Designing a minibinder for a bacterial asparagine synthetase domain-containing protein

Target sequence, possibly a single domain of the protein: MRYLLQPIPFSVRAYSLPDLFAGKLHAVLFRKWGSRVKGRDWYDMVWFAGRHPSVSLTHLEQRMRQSGNWTEPKSLDAADLRRLLLDAVARLDIDQARAEVVPFVRDRRALDVWSAGFFTDVIGRITPASGTGDKP

Starting binder, 76 residues: DDEEEEEDLIDYAEDIAAAILMEEEVDNLEASSHSFHTYVVEFEFNGHEYLAEFTVRFDPESGEISQVTLTVYRLN

This is the structural model for those sequences.
Amino acid sequence: MRYLLQPIPFSVRAYSLPDLFAGKLHAVLFRKWGSRVKGRDWYDMVWFAGRHPSVSLTHLEQRMRQSGNWTEPKSLDAADLRRLLLDAVARLDIDQARAEVVPFVRDRRALDVWSAGFFTDVIGRITPASGTGDKP
Amino acid sequence: DDEEEEEDLIDYAEDIAAAILMEEEVDNLEASSHSFHTYVVEFEFNGHEYLAEFTVRFDPESGEISQVTLTVYRLN
């Protein structure tokens, strides 16, 4: 490969996995792609919830305030996150989301379980990563 | 606006980072002799080519991922 590194890196970010998951949850909640739902965001959330379910609520709150999606003085807590995600499930076109990820999945039967109930269970696995355990 | 495009670019690069974690089965790599792995992916965004350099570091005690670093370079 013949990449000559330019002297100017564009951006450098360091994350914990809970910070990266927080960014993914922000995308699940607030990303718009024209009139479509980005099914990959939901697929990634399922993977994180199963493998690395710890999420940084502090980082998520910062992203939400920056995007204008959290304007309350109170800090975002686990109950707030659960409510937001359940509202997103209620609005999700599950058939459309599944269709978007089918070409990229080895076992398409993994997507057959996608339902509002399934996503509700997935959301229940997500746990706050901040120092003290947050409970609803 | 350049600042808004940078945020969108970083969001896109974070999607790539998540895909690497999932497709490379990084959890299976944590037991290797290396304390980190680096992945490099080219992508296009808004008519420009970029290179995303994604580094996964492991805690030597637990073997779990302790940090990820995402660096994005503009190629043209």

The target site combines a strand, running from Phe10 to Tyr15, with helices bearing hydrophobic and charged side chains. The binder pairs its third strand with the target strand and lays its first helix across the site. All structures and binding effects here are predicted by computer, and none is measured at the bench. Each round mutates the working design, meaning the best so far, and its mutations are dropped unless described as kept.

1. What do Ile10→Met and Glu14→Tyr do in the binder's first helix? Together they are predicted to weaken binding. Ile10 rests against target Ser11 and Arg13, while Glu14 hydrogen-bonds to target Tyr15, touches Leu20 and forms a salt bridge with Arg63. The mutant cannot be placed reliably on the target. Losing the charge pair may contribute, but neither mutation is tested alone.

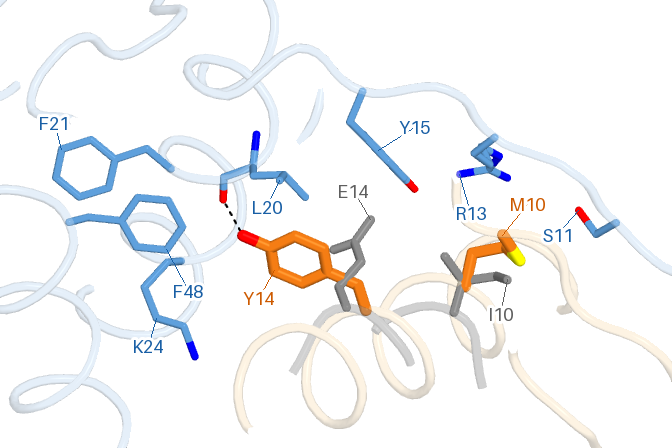
Ile10→Met and Glu14→Tyr, with old side chains in gray, new ones in orange, and target residues including Ser11, Arg13, Tyr15 and Leu20 in blue. Throughout, dashed lines are the polar contacts of just the one model drawn; the text counts only contacts that most of the models share.

2. How does Val72→Ile fare in the third strand? Predicted binding is about the same. Either residue hydrogen-bonds through its backbone to target Phe10 and Ser11, so this similar, branched side chain seems to preserve the strand pairing.

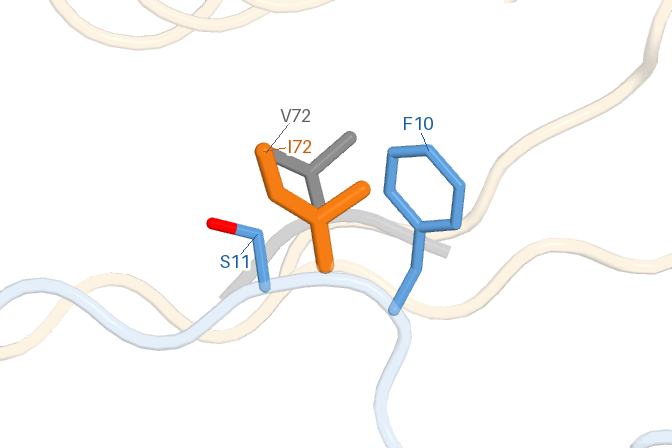
Val72→Ile beside target Phe10 and Ser11.

3. What happens with Glu25→Asp, in a binder loop? It is predicted to be tolerated, with no clear gain. Glu25 has no lasting contact, whereas Asp25 forms a salt bridge with target Arg51, and binder Leu21 now meets target Phe48. The contacts do not explain why these additions bring no benefit.

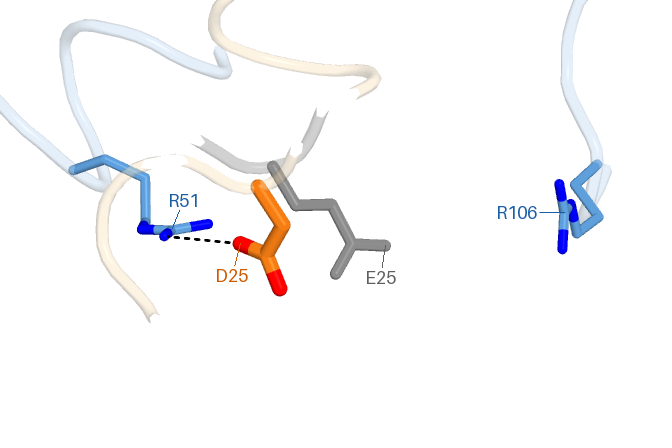
Glu25→Asp with target Arg51 and Arg106.

4. What about Glu6→Lys in the first helix with Leu70→Tyr in the third strand? This design is predicted to bind worse. Glu6 only grazes target Phe10 and Ser11, while the Leu70 backbone pairs with target Arg13. No dependable arrangement emerges for the mutant, so its contacts cannot reveal which change is responsible.

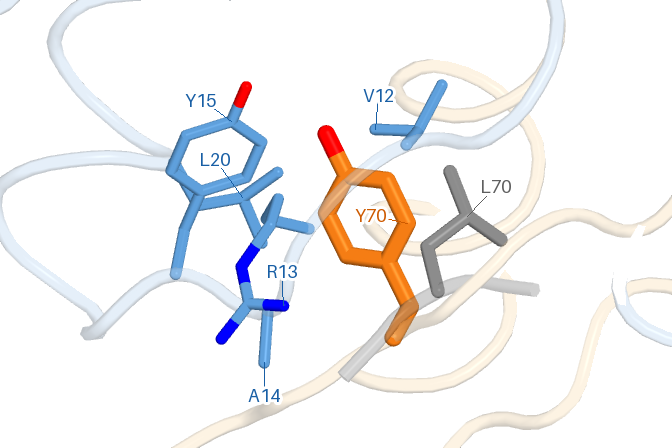
Leu70→Tyr near target Val12, Arg13, Ala14, Tyr15 and Leu20.

5. What does Ala18→Ile do in the first helix? Predicted binding is far stronger, and the mutation is kept. Alanine hardly reaches target Lys24, Asp44 and Phe48, but isoleucine nestles against them and Leu20. The larger hydrophobic side chain probably fills an underused space between the target helices. Even charged residues offer such packing, through the carbon parts of their side chains.

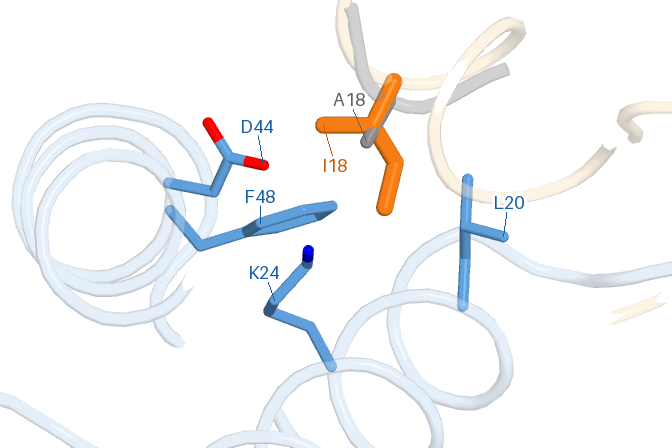
Ala18→Ile among target Leu20, Lys24, Asp44 and Phe48.

6. How do Met22→Phe in the first helix and Ile65→Ser in a loop affect binding? Predicted affinity is much lower. Met22 lies against target Tyr43, Asp44 and Trp47, of which phenylalanine retains only Trp47. Serine gives up Ile65's contact with target Leu17, and binder Asp27 loses its hold on target Trp47 and His52. A rigid ring may fit poorly, and a small polar residue may leave hydrophobic surface uncovered.

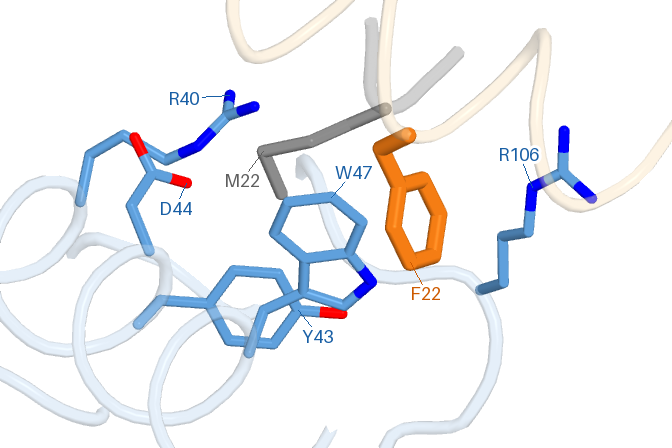
Met22→Phe near target Tyr43, Asp44 and Trp47.

7. What follows from Glu42→Arg in the first strand? Predicted affinity is essentially unchanged. Neither side chain consistently touches the target here, which probably explains why reversing the charge matters so little.

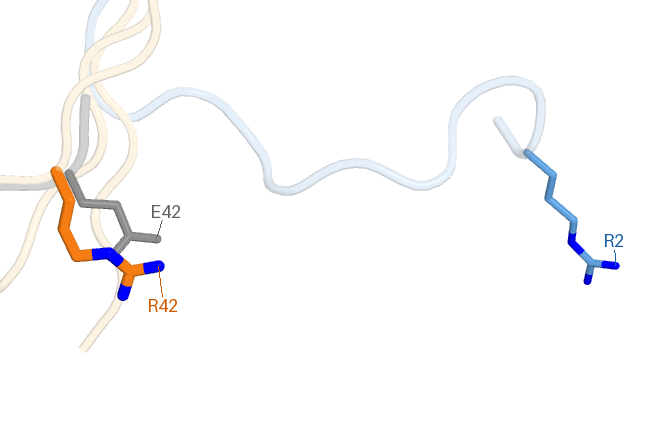
Glu42→Arg with target Arg2.

8. What comes of Asp1→Ser at the binder's tip together with Glu6→Lys? The pair is predicted to be advantageous, and both are kept. Position 1 makes no stable contact either way. Glu6 merely brushes target Phe10, whereas Lys6 lies against it and hydrogen-bonds to its backbone, and binder Tyr50 also gains contact with it. This suggests a role for lysine without isolating it, and makes Tyr70 the likelier problem in round 4.

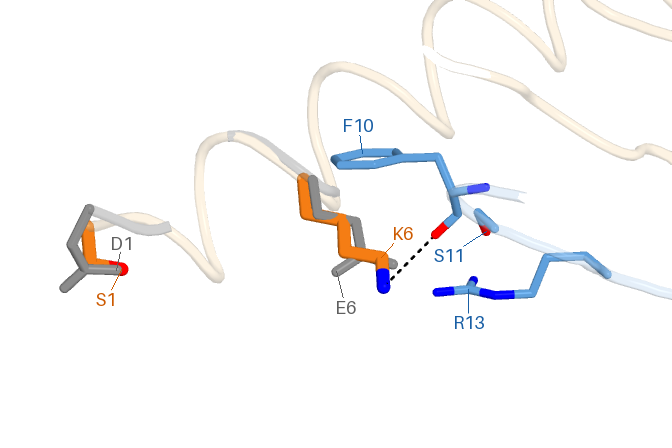
Asp1→Ser and Glu6→Lys with target Phe10, Ser11 and Arg13.

9. How does the third strand take Val72→Tyr and Arg74→Gln? They are predicted to be very damaging. Tyr72 still touches target Phe10 and Ser11, but valine's backbone hydrogen bonds to them are gone. Arg74 leans on target Phe10, while Gln74 only skims target Gln6 and Pro7. Binder Lys6 also loses its hydrogen bond, so this end of the interface appears to loosen.

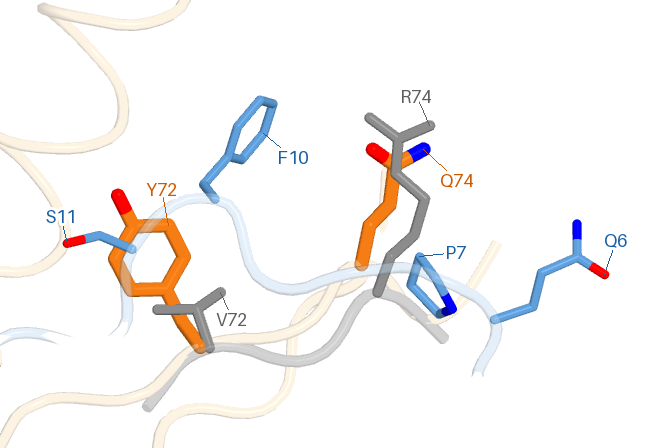
Val72→Tyr and Arg74→Gln near target Gln6, Pro7, Phe10 and Ser11.

10. What is the effect of Ile18→Tyr? It is predicted to weaken binding. Tyrosine keeps contact with target Leu20, Lys24 and Phe48 and hydrogen-bonds to the target backbone. However, it loses target Asp44, and binder Asp11 loses its salt bridge to target Arg63. Taken with round 5, this suggests that alanine is too small for the space and tyrosine too bulky.

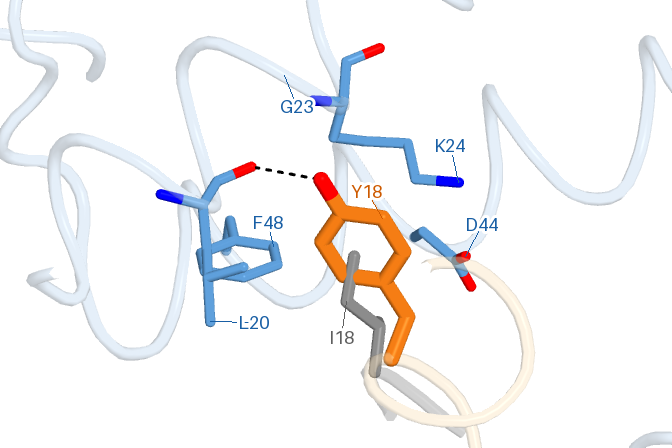
Ile18→Tyr among target Leu20, Gly23, Lys24, Asp44 and Phe48.

11. Where do Asp11→Asn in the first helix and Glu42→Pro lead? Predicted binding is weaker. Neutral Asn11 touches target Arg31 but replaces a salt bridge to target Arg63 with a hydrogen bond. Proline removes the salt bridge that Glu42 makes with target Arg2 in the current working design, and it generally suits strands poorly. Either mutation could account for the decline.

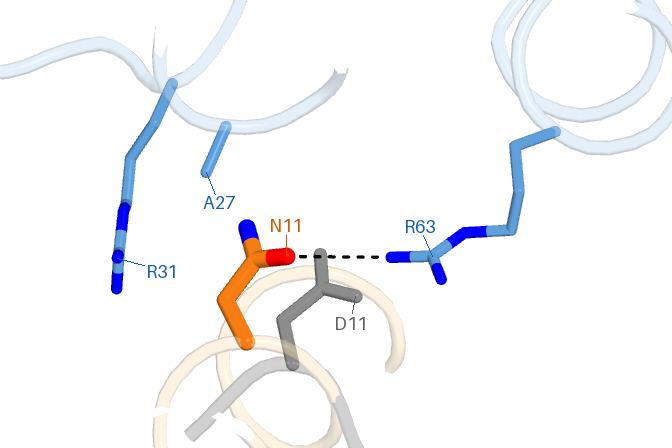
Asp11→Asn near target Ala27, Arg31 and Arg63.

12. What if Glu42→Leu accompanies Val68→Arg in the third strand? The result is predicted to bind worse. Leu42 cannot form the salt bridge to target Arg2. Arg68 preserves the backbone pairing with target Tyr15 and reaches target Leu17 and Pro136, but binder Ile18, Met22 and Asp27 each lose some packing. These losses may outweigh the new contacts.

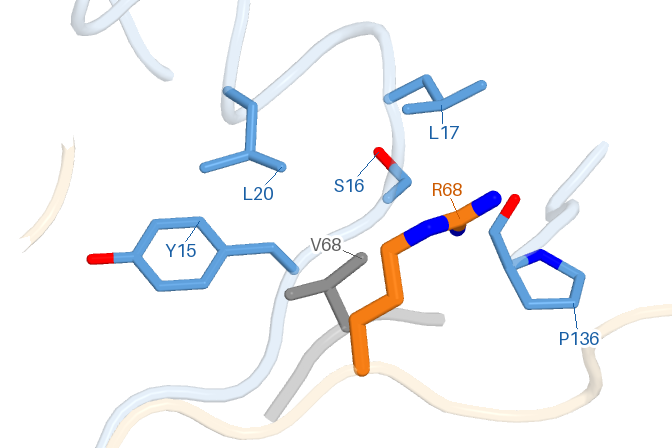
Val68→Arg with target Tyr15, Leu17, Leu20 and Pro136.

13. How do the loop mutations Asp27→Tyr and Ile65→Met turn out? They are predicted to weaken binding greatly. Asp27 forms a salt bridge with target Arg51, hydrogen-bonds to His52 and touches Trp47, whereas tyrosine only grazes target Arg106. Met65 scarcely reaches target Leu17, against which isoleucine sits snugly. Both loops seem to lose their footing, and their shares of the effect cannot be separated.

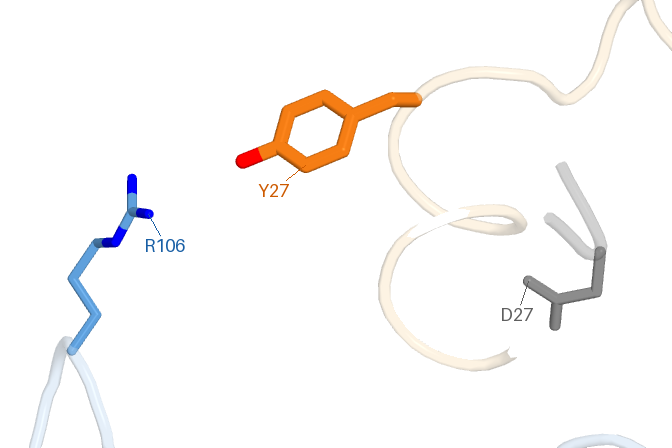
Asp27→Tyr near target Arg106, with the old binder overlaid on the new pose.

14. What results from Met22→Ile with Leu70→Ile? Predicted affinity is higher, and both are kept. Ile22 lets go of target Tyr43 but holds Asp44 and Trp47. Ile70, like leucine, pairs with the backbone of target Arg13 and rests on target Tyr15. Nearby, binder Glu23 gains a salt bridge to target Arg40, and binder Val68 takes over from Ile18 in touching target Leu20. The benefit may come from a subtle resettling, attributable to neither mutation alone.

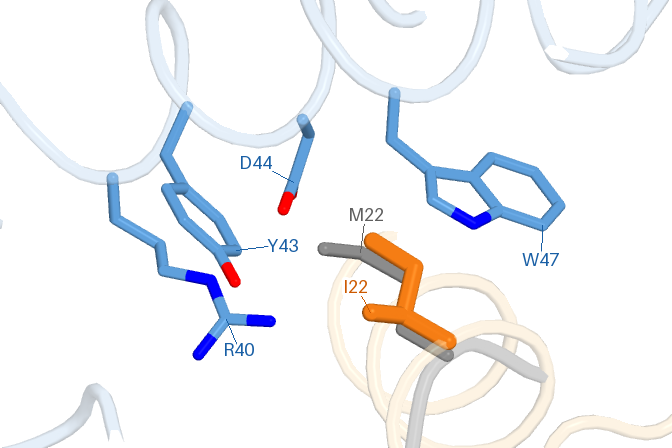
Met22→Ile near target Arg40, Tyr43, Asp44 and Trp47.

15. What do Val72→Ile and Tyr73→Phe do together in the third strand? Predicted binding stays about level. Ile72 retains the backbone pairing and adds packing against target Ser11, while Phe73 keeps target Ile8 and Pro9 but loses Pro7. These conservative changes apparently leave the strand in place.

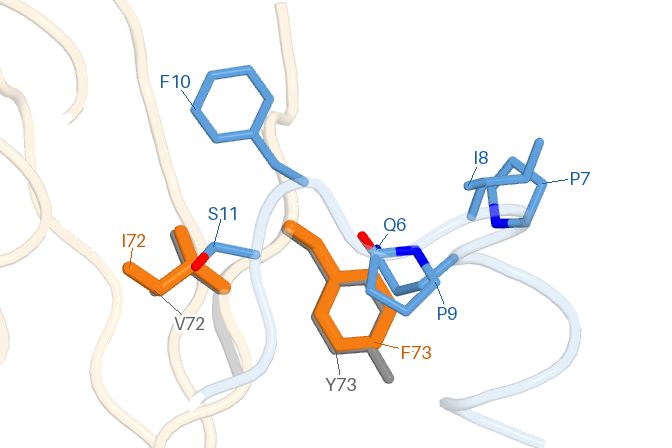
Val72→Ile and Tyr73→Phe along target Gln6 to Ser11.

16. And Tyr73→Phe alone? It is predicted to be tolerated, with about the same binding. Both rings lie against target Pro7, Ile8 and Pro9, suggesting that the hydroxyl contributes little.

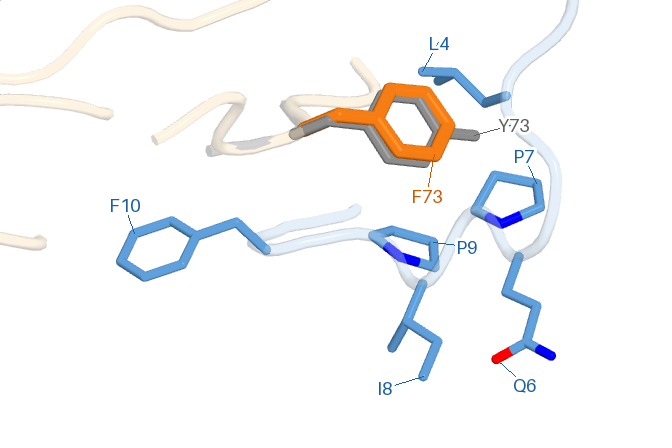
Tyr73→Phe beside target Pro7, Ile8, Pro9 and Phe10.

The best design overall comes from round 14 and carries Asp1→Ser, Glu6→Lys, Ala18→Ile, Met22→Ile and Leu70→Ile. It is predicted to bind far better than the starting binder.

Final sequence: SDEEEKEDLIDYAEDIAIAILIEEEVDNLEASSHSFHTYVVEFEFNGHEYLAEFTVRFDPESGEISQVTITVYRLN

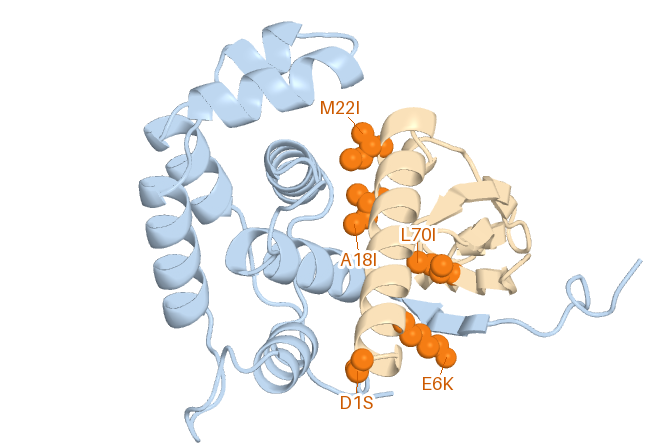
The final complex, with the target in pale blue, the binder in pale orange, and side chains that differ from the start as orange spheres.

What does this target want from a binder? The predictions favor a strand whose positions 68, 70 and 72 pair with the target backbone and carry branched hydrophobic side chains, with tyrosine or phenylalanine at 73. On the binder helix, the clearest preference is for isoleucine at 18, against target Lys24, Asp44 and Phe48. Isoleucines at 22 and 70 are favored as a pair, as is lysine at 6 with serine at 1.

The favored designs also retain binder Asp11 and Glu14 facing target Arg63, binder Asp27 facing target Arg51 and His52, and binder Ile65 against target Leu17. The predictions argue against removing those acids, replacing Ile65 with serine or methionine, or introducing large rings at 18, 22, 70 or 72. Except at position 18, these cautions rest on paired mutations and are less certain.